# Reshaping a Helical Minibinder Against a Cupin: A Tutorial

The target was a cupin from the bacterium *Neomicrococcus*; the sequence shown may be one domain of it. Cupins are known for their barrel-like fold of β-strands.

Target sequence: MTKQSQEQVDRYIALMERQTSEGPTKHAVHELVRDGQLSQLLVYLAEGGQLSDHPKPPAAALQVLRGTITVAWTGENGVAQQEEIATGDLFVLPNAVHNVSPLGGAACFLLTRVVA

The binder was a minibinder of 84 residues, built mostly from helices.

Starting design: SRNFFRELLARLSPKDRPRFLSALRRFYYLYVKAEAGGDDALSFEEDEEMSRAYNIAGAFARYVFGEEDEPFSMRELFRQFAAA

Here is the predicted structure of the unmutated complex.
Amino acid sequence: MTKQSQEQVDRYIALMERQTSEGPTKHAVHELVRDGQLSQLLVYLAEGGQLSDHPKPPAAALQVLRGTITVAWTGENGVAQQEEIATGDLFVLPNAVHNVSPLGGAACFLLTRVVA
Amino acid sequence: SRNFFRELLARLSPKDRPRFLSALRRFYYLYVKAEAGGDDALSFEEDEEMSRAYNIAGAFARYVFGEEDEPFSMRELFRQFAAA
Repeated sequence: MTKQSQEQVDRYIALMERQTSEGPTKHAVHELVRDGQLSQLLVYLAEGGQLSDHPKPPAAALQVLRGTITVAWTGENGVAQQEEIATGDLFVLPNAVHNVSPLGGAACFLLTRVVA
Repeated sequence: SRNFFRELLARLSPKDRPRFLSALRRFYYLYVKAEAGGDDALSFEEDEEMSRAYNIAGAFARYVFGEEDEPFSMRELFRQFAAA
């Protein structure tokens, strides 16, 4: 099992920052871990970026590594819901279509999910 | 002005040239797809592939030019490739 050191993670974040500054998208994704059905992705959001409305995968949670994000969705009663998730916080994604945006600047989070 | 794409091709070994070109072609394909389709054009899998292709092409460029070569830019390298 290969360890991913903090220095390696920081290097990937720096590369994703450069990619988003030069490329057509304001987000970037890097898979750190794939072990059978376990997938862990680094997701970088440049300022002004967004991951638009996505259905929840069967099991997914995130931890913010840098900055702050907002996760927004429509609740079961039709009322708009959102959560602000700061660096270090863990959040289990809602069982609903949701979007993710950076708040106050660029952000990066580790997305852990179970894949098929 | 300076053509980083042609310099890279000339200075890379015959073994490394196809690997560099494959990464650059893949990055270009996904770049065009993302530009045409907007914010959600790419799946997460395609986003990851785009990042990997960017990093591979960049690694070849840094190998040839060194990290101290300030004129180098992935955006300019991409433009020169697209014009070739």

Structures and outcomes alike were computed, not measured in the laboratory.

In the starting model, the binder's third helix did most of the work. Its F44 and D47 lay against the target's strand residue V29, its S51 hydrogen-bonded to the target's Q19, and its Y54 reached the target's helix at R18, Q19 and E22. Helix 2 placed Y31 and A34 on the target's loop at P24, while R75 on helix 4 sat near E22.

Each trial below altered the parent sequence, meaning the best design up to that point.

## Trial 1: E48I

E48, on helix 3 of the binder, lay against the target's E31, one acidic side chain beside another. The replacement was isoleucine.

The predicted binding outcome for E48I, with the parent sequence as the point of comparison, was a large gain. I48 kept the contact with E31 and added V29 and L41. A likely reason is that an uncharged, nonpolar side chain suited this patch better than a second negative charge. I48 entered the parent sequence.

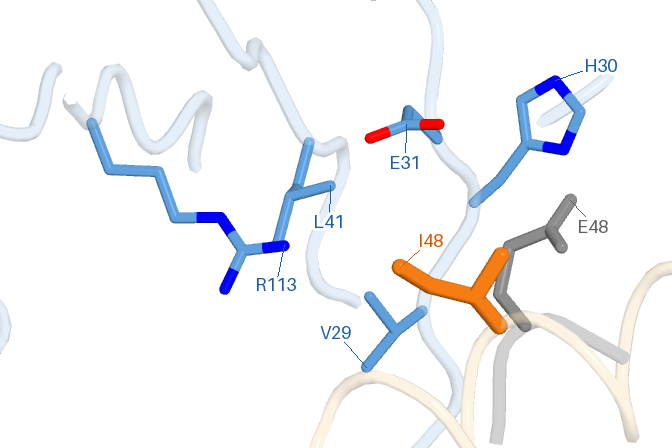
E48I beside target residues V29, E31 and L41, with the old side chain in gray, the new one in orange and the target in blue. Dashes in these pictures mark polar contacts in a single prediction; the text goes by what most predictions agree on, which may be fewer bonds.

## Trial 2: S51T + Y54F + R62F

All three positions were on helix 3. S51 hydrogen-bonded to the target's Q19 and to the backbone of V29. Y54 packed on R18 and Q19 and hydrogen-bonded to E22. R62 sat near R18, a like charge.

The interaction between the target and this triple variant was predicted to suffer. T51 kept both hydrogen bonds and gained packing on V29 and H30, but F54 lost the bond to E22, and F62 found no steady partner. The missing hydroxyl of Y54 may have contributed, though the trial could not separate the three. The parent sequence stayed as it was.

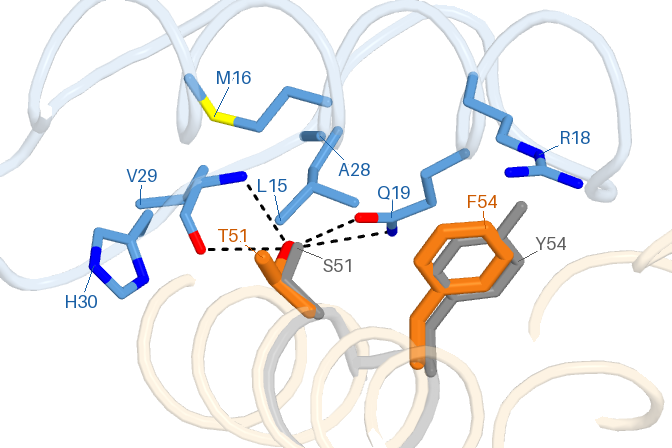
S51T and Y54F near target residues R18, Q19, V29 and H30.

## Trial 3: F44R + I48L + R62Y

F44 packed on the target's V29, L41, L51, H54 and L111, a largely nonpolar group. I48 covered V29, E31 and L41, and R62 was still close to R18.

Judged against the parent sequence, this set was predicted to confer much diminished binding. None of the three new side chains settled into a reliable position in the model. Arginine's positive charge was probably a poor match for F44's nonpolar surroundings, but the loss belonged to the set. The parent sequence was kept.

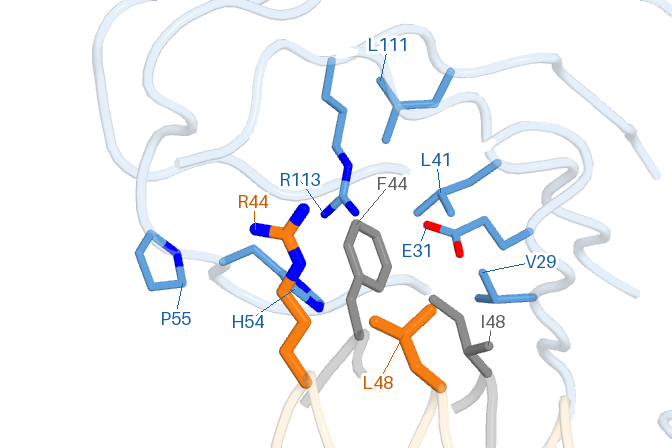
F44R and I48L near target residues V29, L41, H54, L111 and R113.

## Trial 4: F44E + M50F

F44 held the same nonpolar contacts as before. M50, also on helix 3, rested on the target's P24.

The interface with the target after F44E + M50F was predicted to be plausibly more stable. E44 formed a salt bridge with the target's R113, and F50 kept the contact with P24. In exchange, the binder's E45 lost its own salt bridge with R113, and I48 lost L41. Opposite charges at E44 and R113 offer one plausible reason, but the two replacements were not tested apart. Both were carried forward.

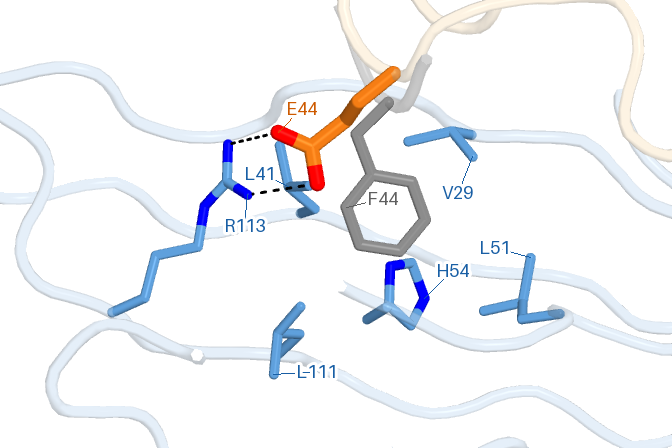
F44E near target residues V29, L41, L51 and R113.

## Trial 5: D39P + R62K

D39, in the loop before helix 3, hydrogen-bonded to the backbone of the target's K26. R62 remained near R18.

Change: D39P + R62K. Predicted effect on the binder's hold on the target: looser. P39 only grazed H27, K62 made no lasting contact, and Y54 no longer packed on E22. The contacts did not show which replacement mattered, so the parent sequence stood.

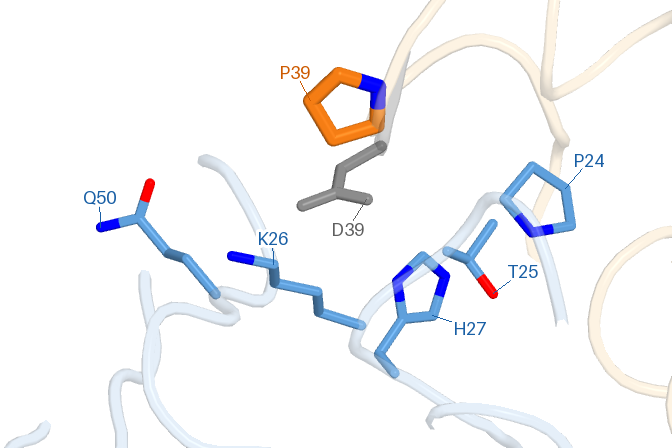
D39P near target residues T25, K26 and H27.

## Trial 6: F50K + M74Q

F50 packed on the target's P24. M74, on helix 4, packed on E22 and hydrogen-bonded to it through its own backbone.

F50K + M74Q — predicted call: much worse. K50 drifted to faint contact with Q19 and T25, and Q74 packed on Q19 instead of E22. Y54 lost R18 and E22, while I48 regained L41. A charged lysine was probably a poor substitute for an aromatic ring at P24, although M74Q may share the blame. Neither was retained.

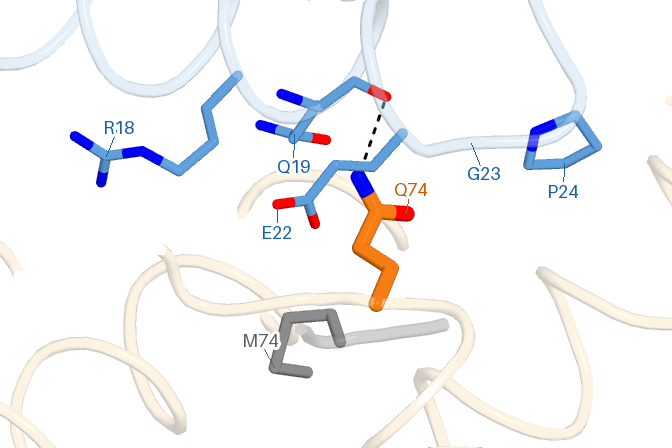
M74Q near target residues R18, Q19 and E22.

## Trial 7: D40N

D40, in the same loop as D39, hydrogen-bonded to the target's S52. Asparagine is close in size but carries no charge.

The predicted binding outcome for D40N, with the parent sequence as the point of comparison, was a wash. N40 merely brushed Q50, L51 and S52. The lost hydrogen bond apparently counted for little in the prediction. D40 was retained.

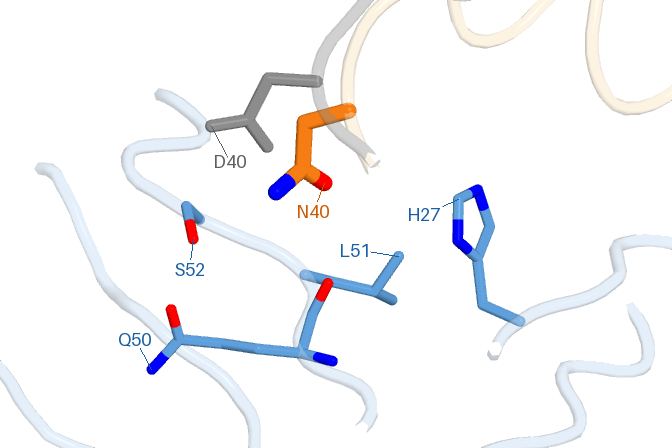
D40N near target residues Q50, L51 and S52.

## Trial 8: D40E + S51R + N55Q

D40 bonded to S52, and S51 to Q19 and the backbone of V29. N55, on helix 3, lightly touched the target's L15 and H30.

The interaction between the target and this variant was predicted to suffer badly. E40 kept the bond to S52 and also packed on it. R51 packed on M16, V29 and H30 but lost both of serine's hydrogen bonds, and Q55 made only light contact with Y12 and H30. Y54 let go of R18 and E22. Arginine's bulk and charge may have been unsuited to position 51, though three changes came together. The parent sequence was unchanged.

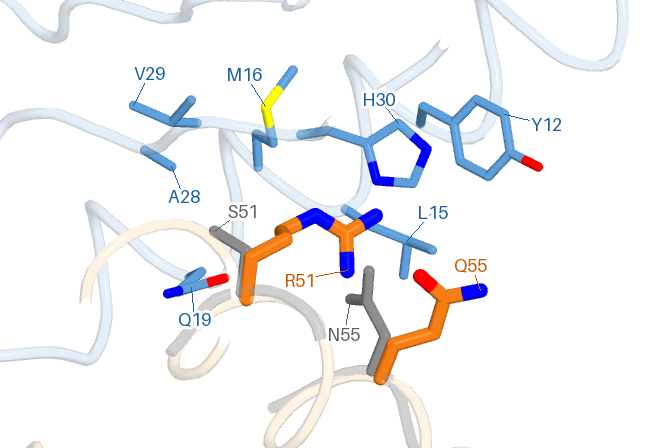
S51R and N55Q near target residues Y12, L15, Q19, V29 and H30.

## Trial 9: I48M

I48 now packed on the target's V29 and E31. Methionine is also nonpolar, but longer and unbranched.

Judged against the parent sequence, I48M was predicted to confer diminished binding. M48 touched the same two residues, so the contacts alone did not explain the drop. Isoleucine stayed.

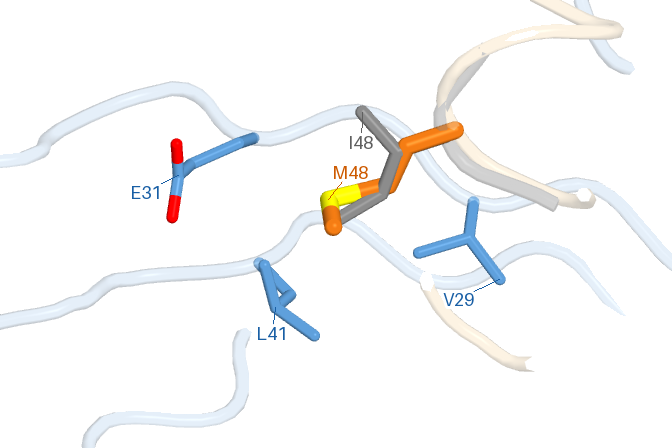
I48M near target residues V29, E31 and L41.

## Trial 10: A34Y

A34, on helix 2, was a small side chain against the target's P24. Tyrosine is far larger.

The interface with the target after A34Y was predicted to be plausibly far less stable. Y34 packed on T25 rather than P24. D40 lost its bond to S52 and Y54 its packing on R18 and E22, despite new contacts from E44 and E45 to R113 and from I48 to L41. The likely reason is size: the bulky ring had little room here. A34 was kept.

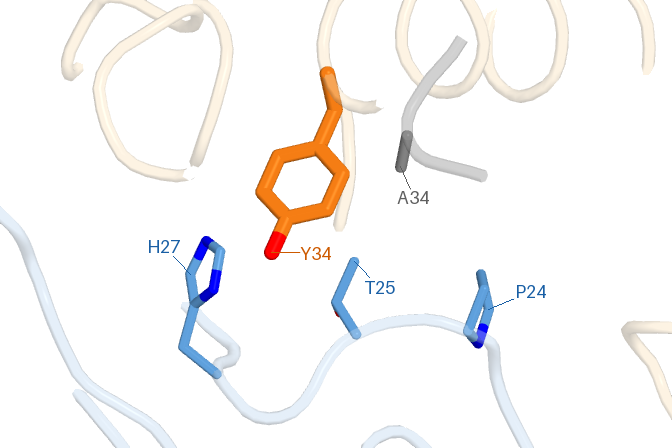
A34Y near target residues P24, T25 and H27.

## Trial 11: F50I + Y54K

F50 packed on P24. Y54 packed on R18, Q19 and E22 and hydrogen-bonded to E22.

Change: F50I + Y54K. Predicted effect on the binder's hold on the target: looser. I50 scarcely met Q19, and K54 kept only Q19. A new salt bridge between the binder's R52 and the target's E31 did not offset this. Losing two aromatic side chains probably hurt, but their shares are unknown. The parent sequence was retained.

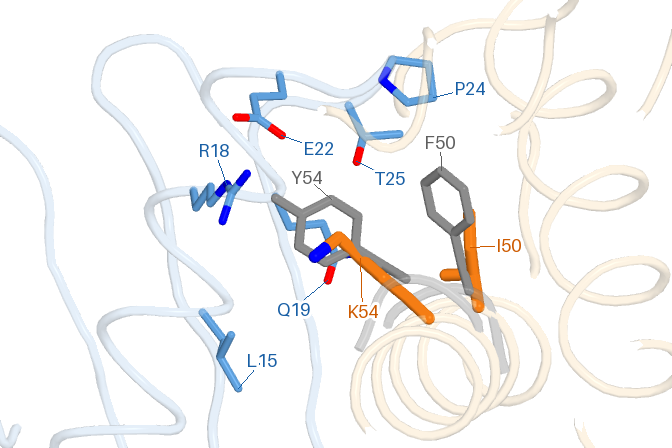
F50I and Y54K near target residues R18, Q19, E22 and P24.

## Trial 12: I48L

I48 packed on V29 and E31. Leucine has the same atoms as isoleucine but branches at a different point.

I48L — predicted call: much worse. L48 reached V29, H30 and E31, so its listed contacts actually grew and did not account for the result. I48 remained in place.

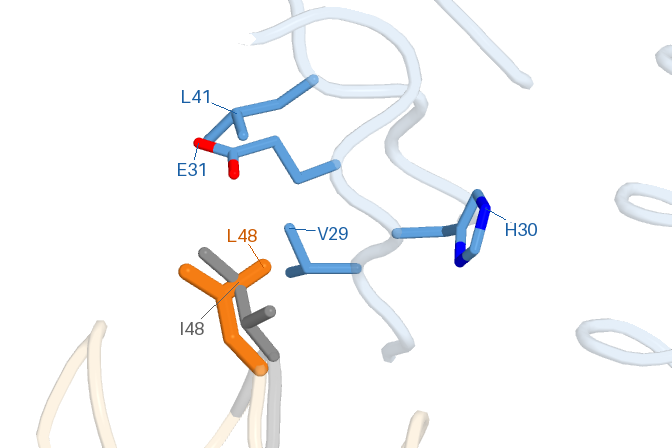
I48L near target residues V29, H30 and E31.

## Trial 13: D39S

D39 hydrogen-bonded to the backbone of K26. Serine is smaller and uncharged.

The predicted binding outcome for D39S, with the parent sequence as the point of comparison, was a wash. S39 only skimmed T25 and H27. The bond to K26 therefore seemed to carry little weight. D39 was left in place.

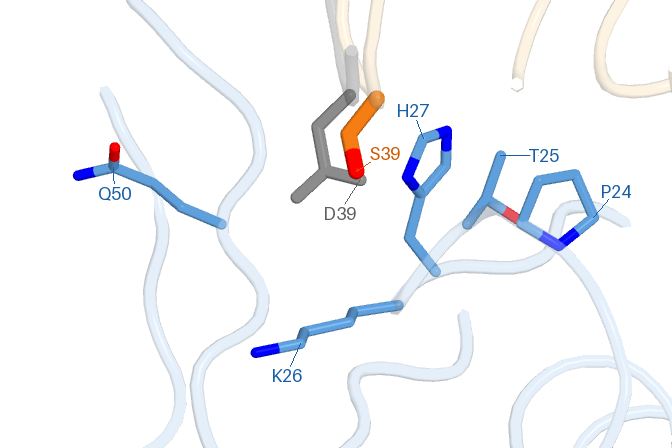
D39S near target residues T25, K26 and H27.

## Trial 14: S51T

S51 again bonded to Q19 and the backbone of V29. This time threonine was tried alone.

The interaction between the target and the S51T variant was predicted to benefit. T51 preserved both hydrogen bonds and packed on Q19, V29 and H30. Its extra methyl group, added without giving up the hydroxyl, is the likely reason. T51 joined the parent sequence.

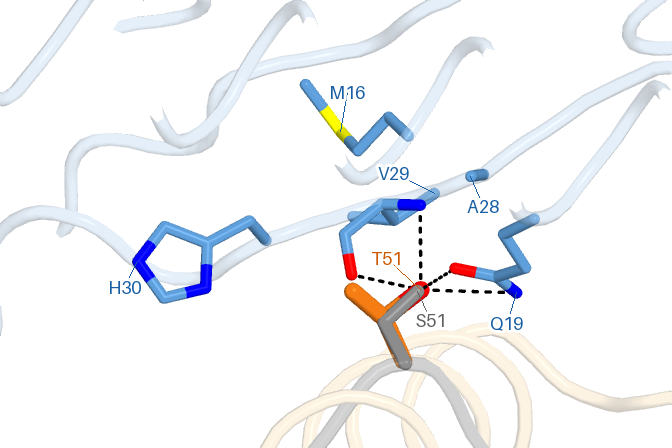
S51T near target residues Q19, V29 and H30.

## Trial 15: E44M + R62F

E44 formed its salt bridge with R113. R62 lay close to two like charges, R11 and R18.

Judged against the parent sequence, E44M + R62F was predicted to confer diminished binding. M44 packed on V29, L41 and L51, and E45 took up a salt bridge with R113. F62 had no steady contact, and the binder's E67 lost its salt bridge with R11. Nonpolar packing at position 44 did not rescue the pair, but the cause could not be assigned. The parent sequence was kept.

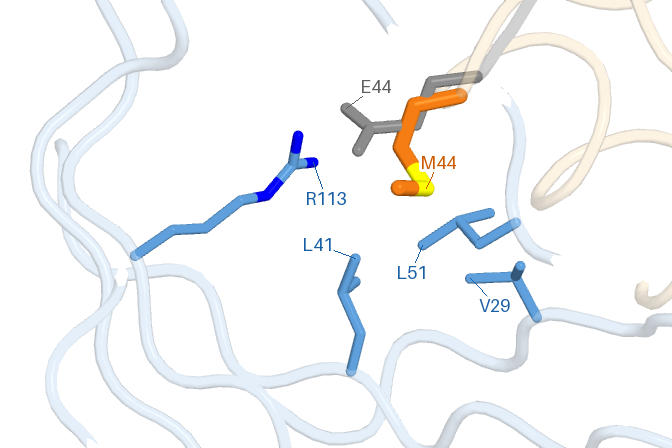
E44M near target residues V29, L41, L51 and R113.

## Trial 16: F27Y + S73T + M74F

F27, on helix 2, had no steady target contact. On helix 4, S73 lightly touched R18 and E22, and M74 hydrogen-bonded to E22 through its backbone.

The interface with the target after these three replacements was predicted to be plausibly more stable. The new side chains did little directly: Y27 grazed G23, F74 grazed E22, and T73 held nothing. Elsewhere, R75 gained a salt bridge with E22, N55 packed on L15, and P71 packed on R18. The opposite charges of R75 and E22 may have helped. All three replacements were carried forward, their shares unresolved.

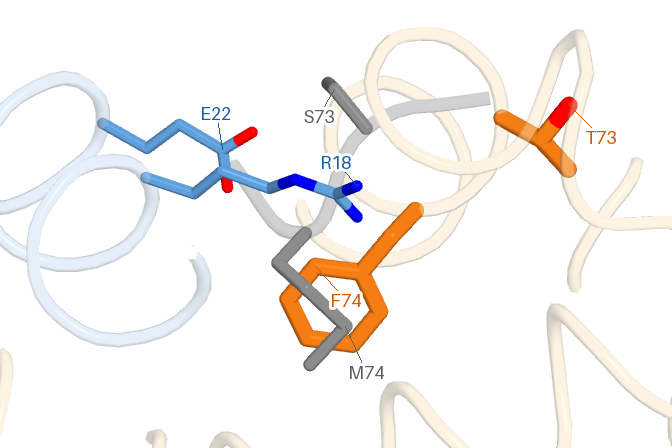
S73T and M74F near target residues R18 and E22.

## Trial 17: D40E + F50Y + Y54Q

D40 bonded to S52, F50 packed on P24 and T25, and Y54 packed on Q19 and hydrogen-bonded to E22.

Change: D40E + F50Y + Y54Q. Predicted effect on the binder's hold on the target: looser. E40 kept S52, but Y50 moved to Q19, and Q54 exchanged its bond to E22 for one to Q19. N55 also lost L15. Lost contacts at P24 and E22 may have contributed, though no single change was isolated. The parent sequence stood.

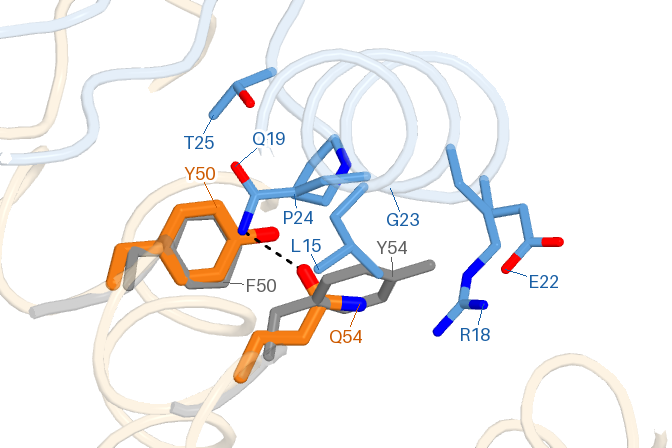
F50Y and Y54Q near target residues Q19, E22, P24 and T25.

## Trial 18: Y31V + R62F

Y31, on helix 2, packed on G23 and P24. R62 was near R11 and R18.

Y31V + R62F — predicted call: worse. V31 kept P24 but lost G23, and F62 had no steady contact. Salt bridges from E67 to R11 and from E70 to R18 disappeared, as did N55's contact with L15. Valine's smaller, nonaromatic side chain may have covered the loop less well, but R62F was a confounder. The parent sequence was not changed.

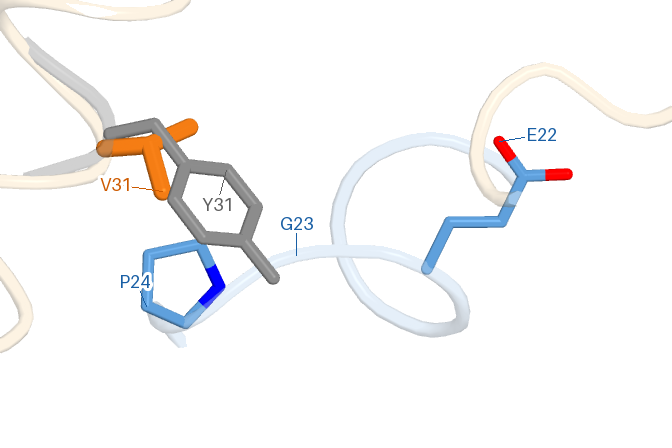
Y31V near target residues G23 and P24.

## The best design

The overall best was the parent sequence established by F27Y + S73T + M74F, which also carried E44, I48, F50 and T51. Its binding was predicted to be far better than the starting design's.

Final design: SRNFFRELLARLSPKDRPRFLSALRRYYYLYVKAEAGGDDALSEEEDIEFTRAYNIAGAFARYVFGEEDEPFTFRELFRQFAAA

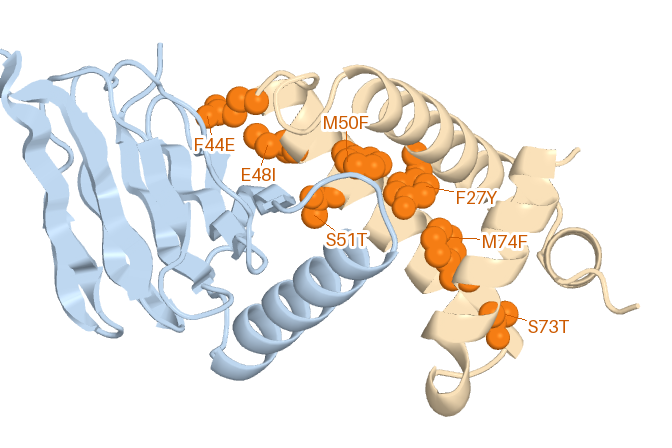
The whole final complex, with the target in pale blue, the binder in pale orange and the side chains that differ from the start as orange spheres.

## What this target wants from a binder

The predictions favored a third helix laid along the target's V29–E31 strand. Position 48 wanted isoleucine specifically: methionine and leucine each did worse alone, for reasons the contacts did not reveal. Position 51 wanted a small side chain with a hydroxyl, and threonine beat serine in a direct test.

Around P24, the predictions favored a small residue at 34, where tyrosine alone was costly. They also favored aromatic residues at 31 and 50, with less certainty because those changes were always tested in company. Tyrosine at 54, reaching Q19 and E22, was likewise best left alone, since every set that replaced it fared worse.

Charge appeared useful where it met its opposite: E44 with R113, R75 with E22, and E67 and E70 with R11 and R18. None of these pairings was proven in isolation. R62, despite its like-charged neighbors, was never improved by a set that replaced it. The loop hydrogen bonds of D39 and D40 looked dispensable, as serine and asparagine there changed little.

The things to avoid were bulk at 34, an acidic residue at 48 beside E31, and the assumption that more contacts always mean a better predicted interface.